Researcher: This site on a bacterial thioesterase mixes greasy side chains with polar and charged ones, so a binder must cover the former while replacing the water around the latter. Our binder is a nanobody, numbered sequentially rather than by an antibody scheme.

Target: MKDTLKAGIANEASYEVTEDLSPPHLPVKVLSTPSMIQWIEGTCLMTAQPHLDEGETTVGVHVCVSHSGPARAGERVQVRVRLKEIRKRRLVFETEVHAPQGVISEGTHERSVIGRRRFG

Starting nanobody: EVQLQASGGGFVQPGGSLRLSCAASGYSISDFDMGWFRQAPGKEREFVSAIDWDDDGRTYYADSVKGRFTISRDNSKNTVYLQMNSLRAEDTATYYCAPFLLLPGGRYVVPKNYWGQGTQVTVSS

Modeller: All structures and binding effects here are computed predictions, with no laboratory measurement behind them.

Researcher: The binder's L103, in CDR3, only grazes target Y15, Q38 and W39. How does L103N compare with the starting design in affinity?

Modeller: It is predicted to fall far short, and cannot be placed reliably on the target. Leucine stays. An amide may suit those aromatic surroundings poorly, though such light contacts hardly explain the loss.

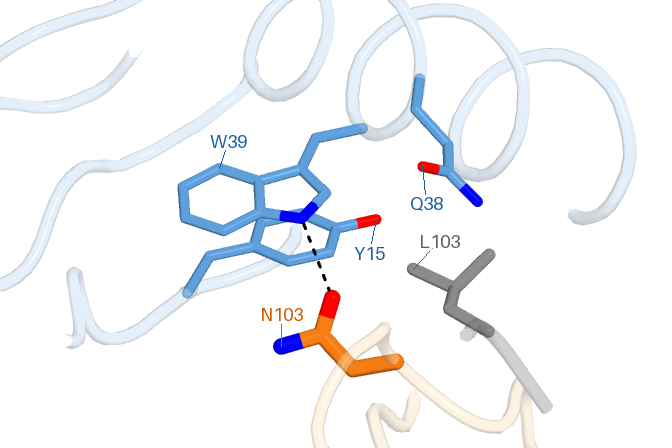
L103N beside target Y15, Q38 and W39, with the old side chain gray, the new one orange and target residues blue. These views use one predicted model apiece and draw its polar contacts as dashes; the text counts only contacts that most of the models share.

Researcher: In CDR1, D31 rests against target E54 and hydrogen-bonds to G55's backbone, while its own backbone bonds to R116. Is D31N a stronger binder?

Modeller: Yes, stronger in the prediction, so we keep it. Asparagine retains those contacts and adds a hydrogen bond to target D53's backbone. Losing a negative charge beside acidic residues probably helps, as may gaining a hydrogen-bond donor.

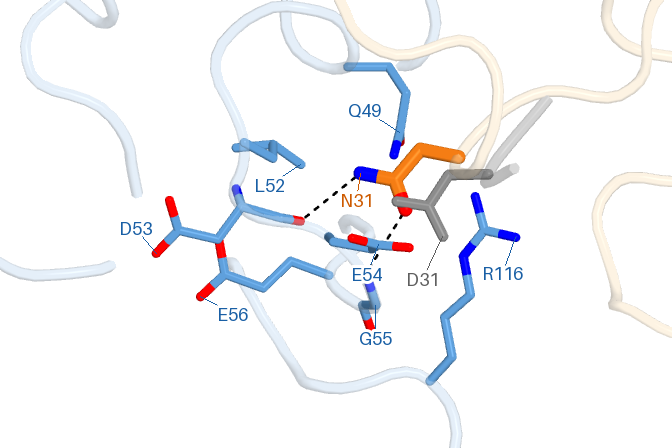
D31N with target D53, E54, G55 and R116.

Researcher: Neighbouring F32 lies against target M46, Q49 and P50. I'm worried F32H might wreck binding. Should I be?

Modeller: No, it is expected to enhance binding, and carries forward. Histidine keeps the M46 and Q49 contacts but leaves P50. Binder N31 trades target D53, E54 and G55 for hydrogen bonds with Q49, so the smaller, polar ring may let CDR1 settle more favourably.

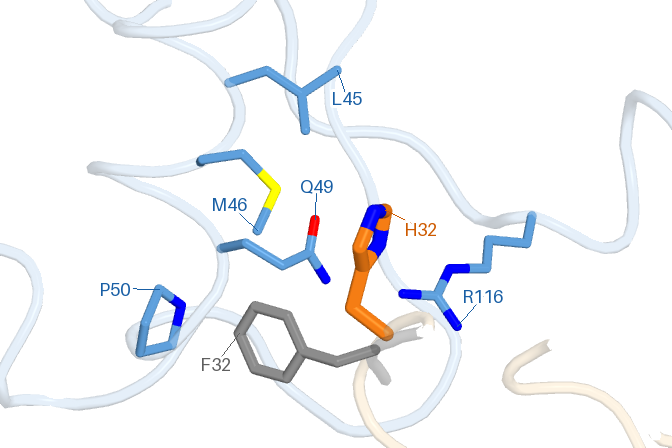
F32H with target M46, Q49 and P50.

Researcher: Y114, in CDR3, touches target M46 and P50 and hydrogen-bonds to the backbones of M46 and T47. Does Y114H undermine the best design so far?

Modeller: Yes, predicted binding suffers greatly, so tyrosine stays. Histidine keeps M46 and bonds to target N11, but loses T47 and P50, while binder N31 loses its bonds to target Q49. The shorter side chain may shift how the binder sits.

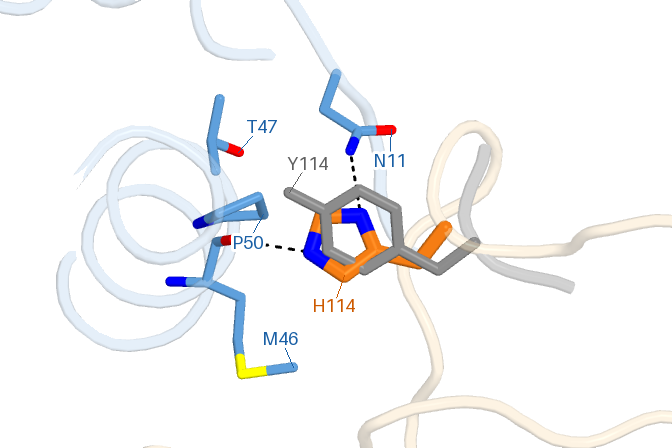
Y114H with target N11, M46, T47 and P50.

Researcher: CDR3's K112 bonds through its backbone to target N11 and E12, and also lies against E12, forming a salt bridge. How does K112R stack up?

Modeller: Roughly level in predicted binding, so we retain lysine. Arginine makes the same contacts, presumably because it is also long and positive.

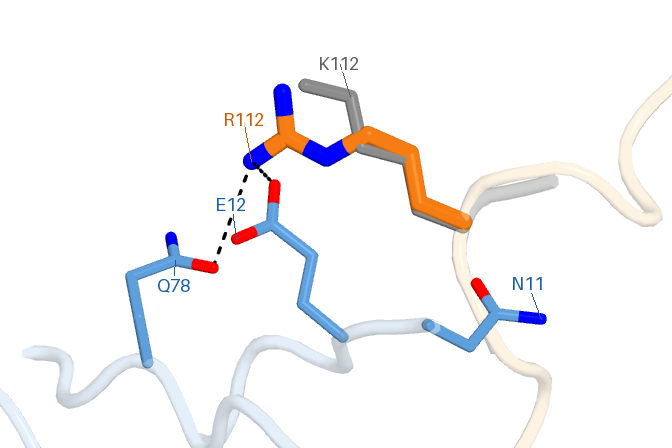
K112R with target N11, E12 and Q78.

Researcher: F100, in CDR3, only brushes target M46. True or false: F100M weakens binding.

Modeller: True, it is modelled as weaker and set aside. Methionine brushes M46 too, but hydrogen bonds from binder N31 to target Q49 and binder N113 to target N11 disappear. The phenylalanine ring may support the loops indirectly.

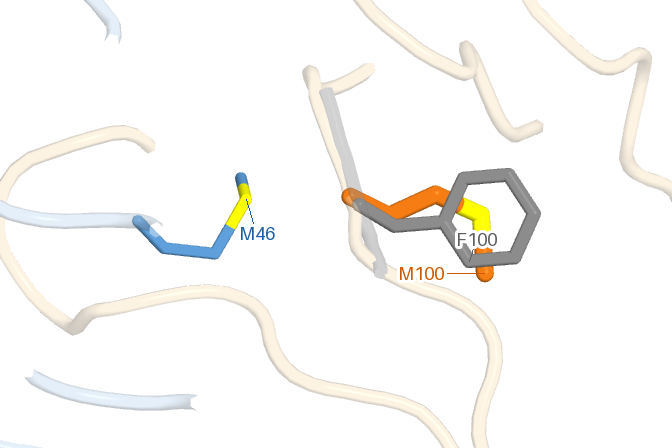
F100M with target M46.

Researcher: S30, in CDR1, hydrogen-bonds to target E54. How does S30H compare in affinity with the best design so far?

Modeller: The prediction is a close match, and serine remains. Histidine keeps the bond and also leans on E54, an extra contact that apparently adds little.

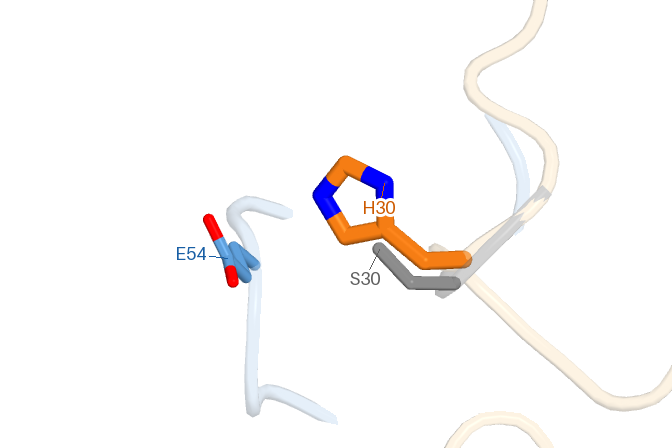
S30H with target E54.

Researcher: Binder K112 pairs with target E12, while binder Y114 meets target M46, T47 and P50. Is K112Y/Y114R a stronger binder?

Modeller: No, it is predicted to be much weaker, with no dependable bound arrangement. Neither change is kept. Tyrosine cannot make the salt bridge, and arginine brings charge to a largely nonpolar patch; either could be responsible.

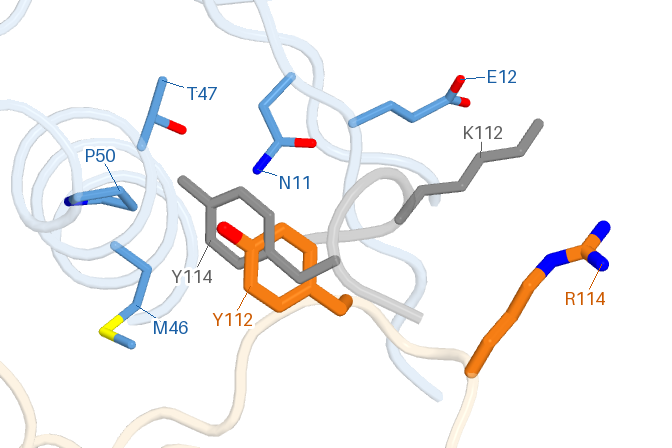
K112Y/Y114R with target N11, E12, M46, T47 and P50.

Researcher: V109, in CDR3, nestles among target Y15, G42 and M46. Should I worry about V109F?

Modeller: Yes, binding is predicted to worsen sharply, and the binder's placement becomes uncertain. A phenyl ring is probably too bulky for this space, so valine stays.

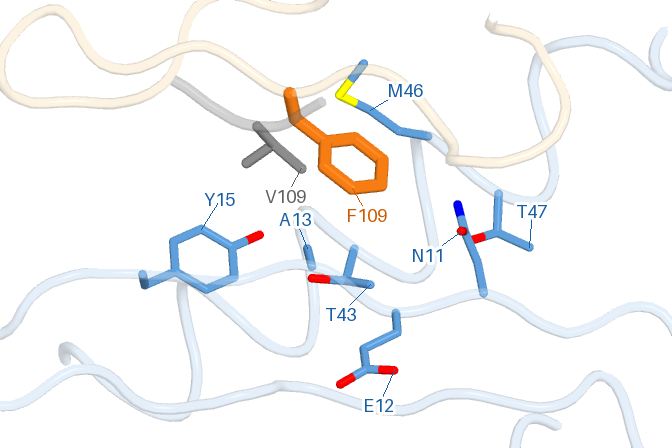
V109F with target A13, Y15, T43 and M46.

Researcher: CDR3's R107 hydrogen-bonds to target T18, forms a salt bridge with D20 and touches L21. Does R107K undermine that?

Modeller: No, predicted binding keeps pace, though the change is not adopted. Lysine loses L21 but preserves the T18 and D20 interactions, which seems sufficient here.

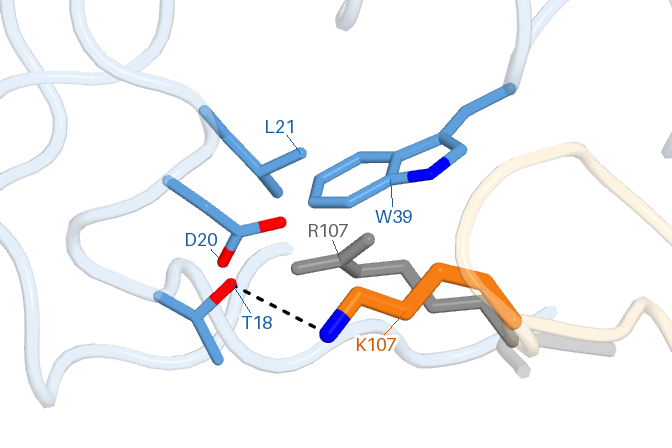
R107K with target T18, D20 and L21.

Researcher: In CDR3, L101 and V109 both cover target G42 and M46, and the valine also meets Y15. How does L101V/V109L stack up?

Modeller: Far behind in predicted binding, with no trustworthy pose, so both are dropped. The swap preserves total bulk, but may leave a gap at one position and crowd the other. Their effects cannot be separated.

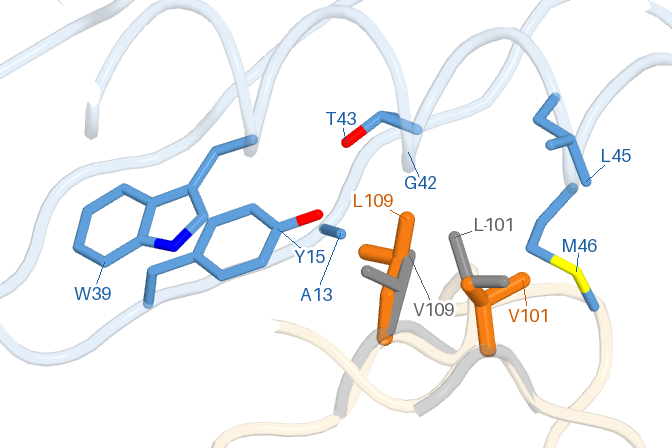
L101V/V109L laid onto the earlier design's pose, with target Y15, G42 and M46.

Researcher: W53, in CDR2, lies against target R116, and binder K112 holds target N11 and E12. True or false: W53S/K112T weakens binding.

Modeller: True, computed binding is far weaker, and neither is kept. Serine scarcely reaches R116. Threonine keeps the backbone bonds and adds one to E12's backbone, but loses the salt bridge. Binder N31 and R107 also lose hydrogen bonds to target Q49 and T18, respectively. Lost aromatic packing, lost charge or both may be responsible.

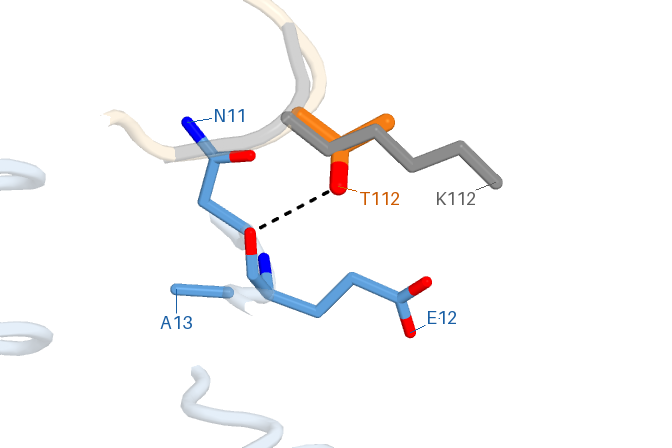
K112T with target N11, E12 and A13.

Researcher: In CDR3, R107 meets target T18, D20 and L21, while P111 sits against target N11 and M46. How does R107H/P111L compare with the best design so far?

Modeller: It outperforms it in predicted affinity, so both changes carry forward. Histidine touches T18 and L21 and hydrogen-bonds to D20, while leucine keeps proline's partners. Elsewhere, the binder's framework E44 gains contact with target E16, and binder V2, S30 and N31 give up some contacts. Leucine may fill the space better, or histidine may fit more snugly, but neither can be credited alone.

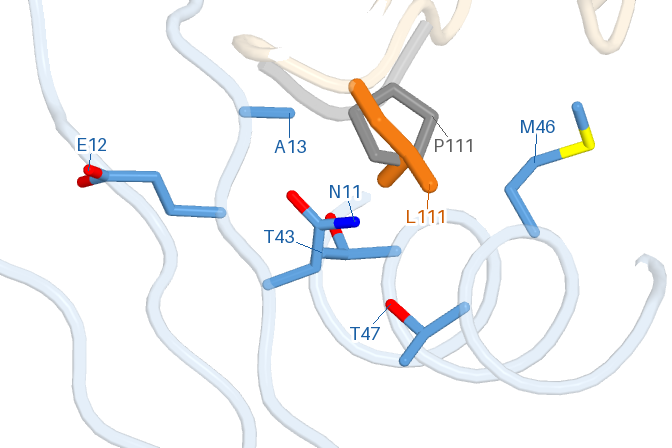
P111L with target N11, T43, M46 and T47.

Researcher: P99, in CDR3, makes only glancing contact with target M46. Might P99T wreck binding?

Modeller: Yes, a large loss is predicted, so proline remains. Threonine also just grazes M46, but CDR1 rearranges: binder Y27 leaves target P50, and binder N31 loses its bonds to target Q49. Proline's rigidity may hold the loops in a useful shape.

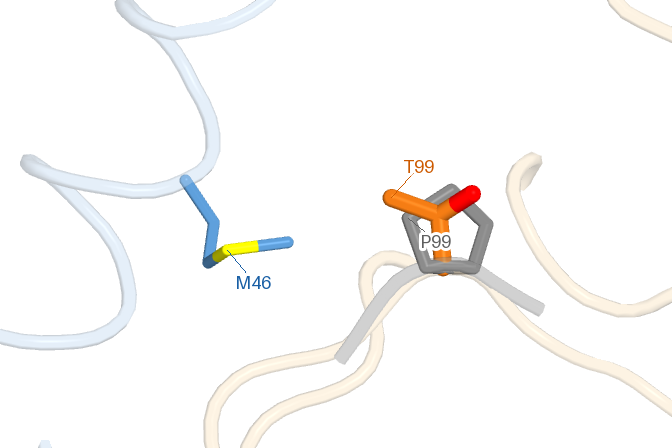
P99T with target M46.

Researcher: D54, in CDR2, has no consistent contact with the target. Does D54L undermine the best design so far?

Modeller: Yes, severely in the prediction, and it is discarded. Leucine finds no steady partner either, yet binder N31 loses its hold on target Q49. Direct contacts don't explain this; an effect on loop shape is possible.

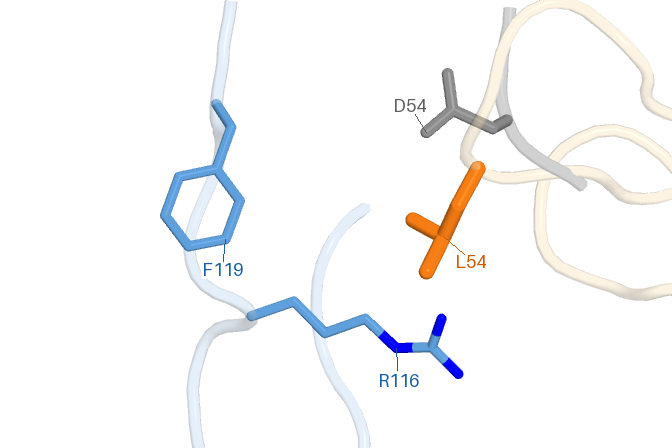
D54L with target R116 and F119.

Researcher: Binder N31 now bonds to target Q49 and R116, while binder Y114 only skims target M46 and P50. How does N31K/Y114F stack up?

Modeller: Far behind in modelled binding, so neither is kept. Lysine retains the backbone bond to R116 and bonds to target L52's backbone, but loses Q49 and approaches the target's positive K2. Phenylalanine skims the same residues as tyrosine. Charge repulsion is a plausible cause, though the missing hydroxyl may matter too.

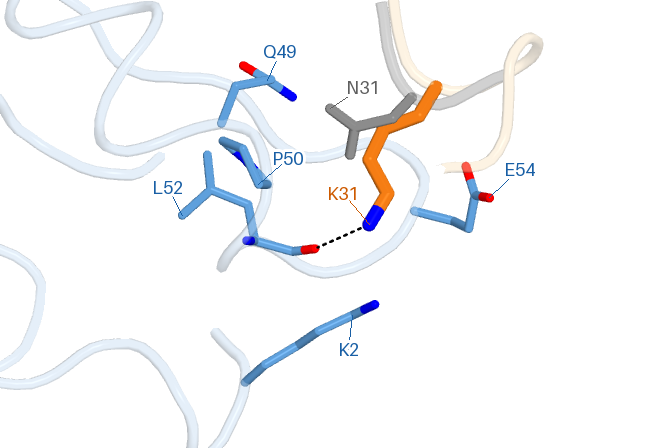
N31K with target K2, Q49 and L52.

Researcher: Which design is best overall?

Modeller: The one carrying D31N/F32H/R107H/P111L. It is predicted to bind far better than the start, with a confidently modelled interface.

Its sequence: EVQLQASGGGFVQPGGSLRLSCAASGYSISNHDMGWFRQAPGKEREFVSAIDWDDDGRTYYADSVKGRFTISRDNSKNTVYLQMNSLRAEDTATYYCAPFLLLPGGHYVVLKNYWGQGTQVTVSS

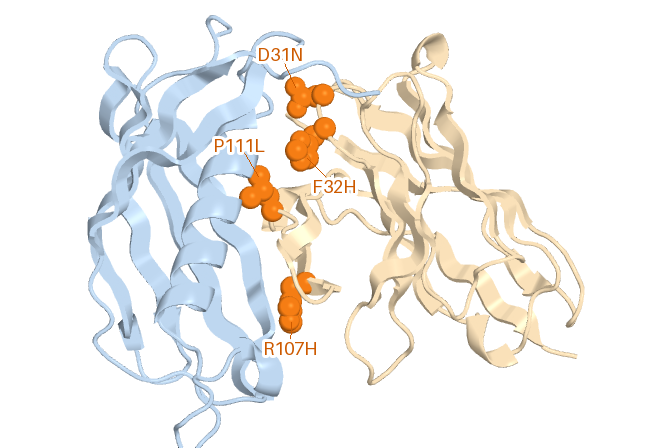
The final complex, with the target pale blue, the binder pale orange and side chains that differ from the start as orange spheres.

Researcher: What does this target want from a binder?

Modeller: The predictions favour closely fitted nonpolar side chains around target M46, supplied by binder L101, V109 and L111, with L103 and P104 against target Q38. In CDR1, they favour neutral, polar N31 and H32 beside target Q49, with Y27 on target P50.

Around that centre, binder K112 pairs with target E12 through backbone and charge, and arginine serves about equally. Binder W53 covers target R116. Position 107 appears to suit a hydrogen-bond donor facing target D20, although histidine's gain appears only together with P111L.

The predictions argue against extra bulk at binder position 109, asparagine at 103 and histidine at 114. Evidence against a positive charge at 31, or removing the one at 112, comes only from paired changes. They also favour keeping binder D54, P99 and F100: a residue that hardly meets the target is not necessarily free to change.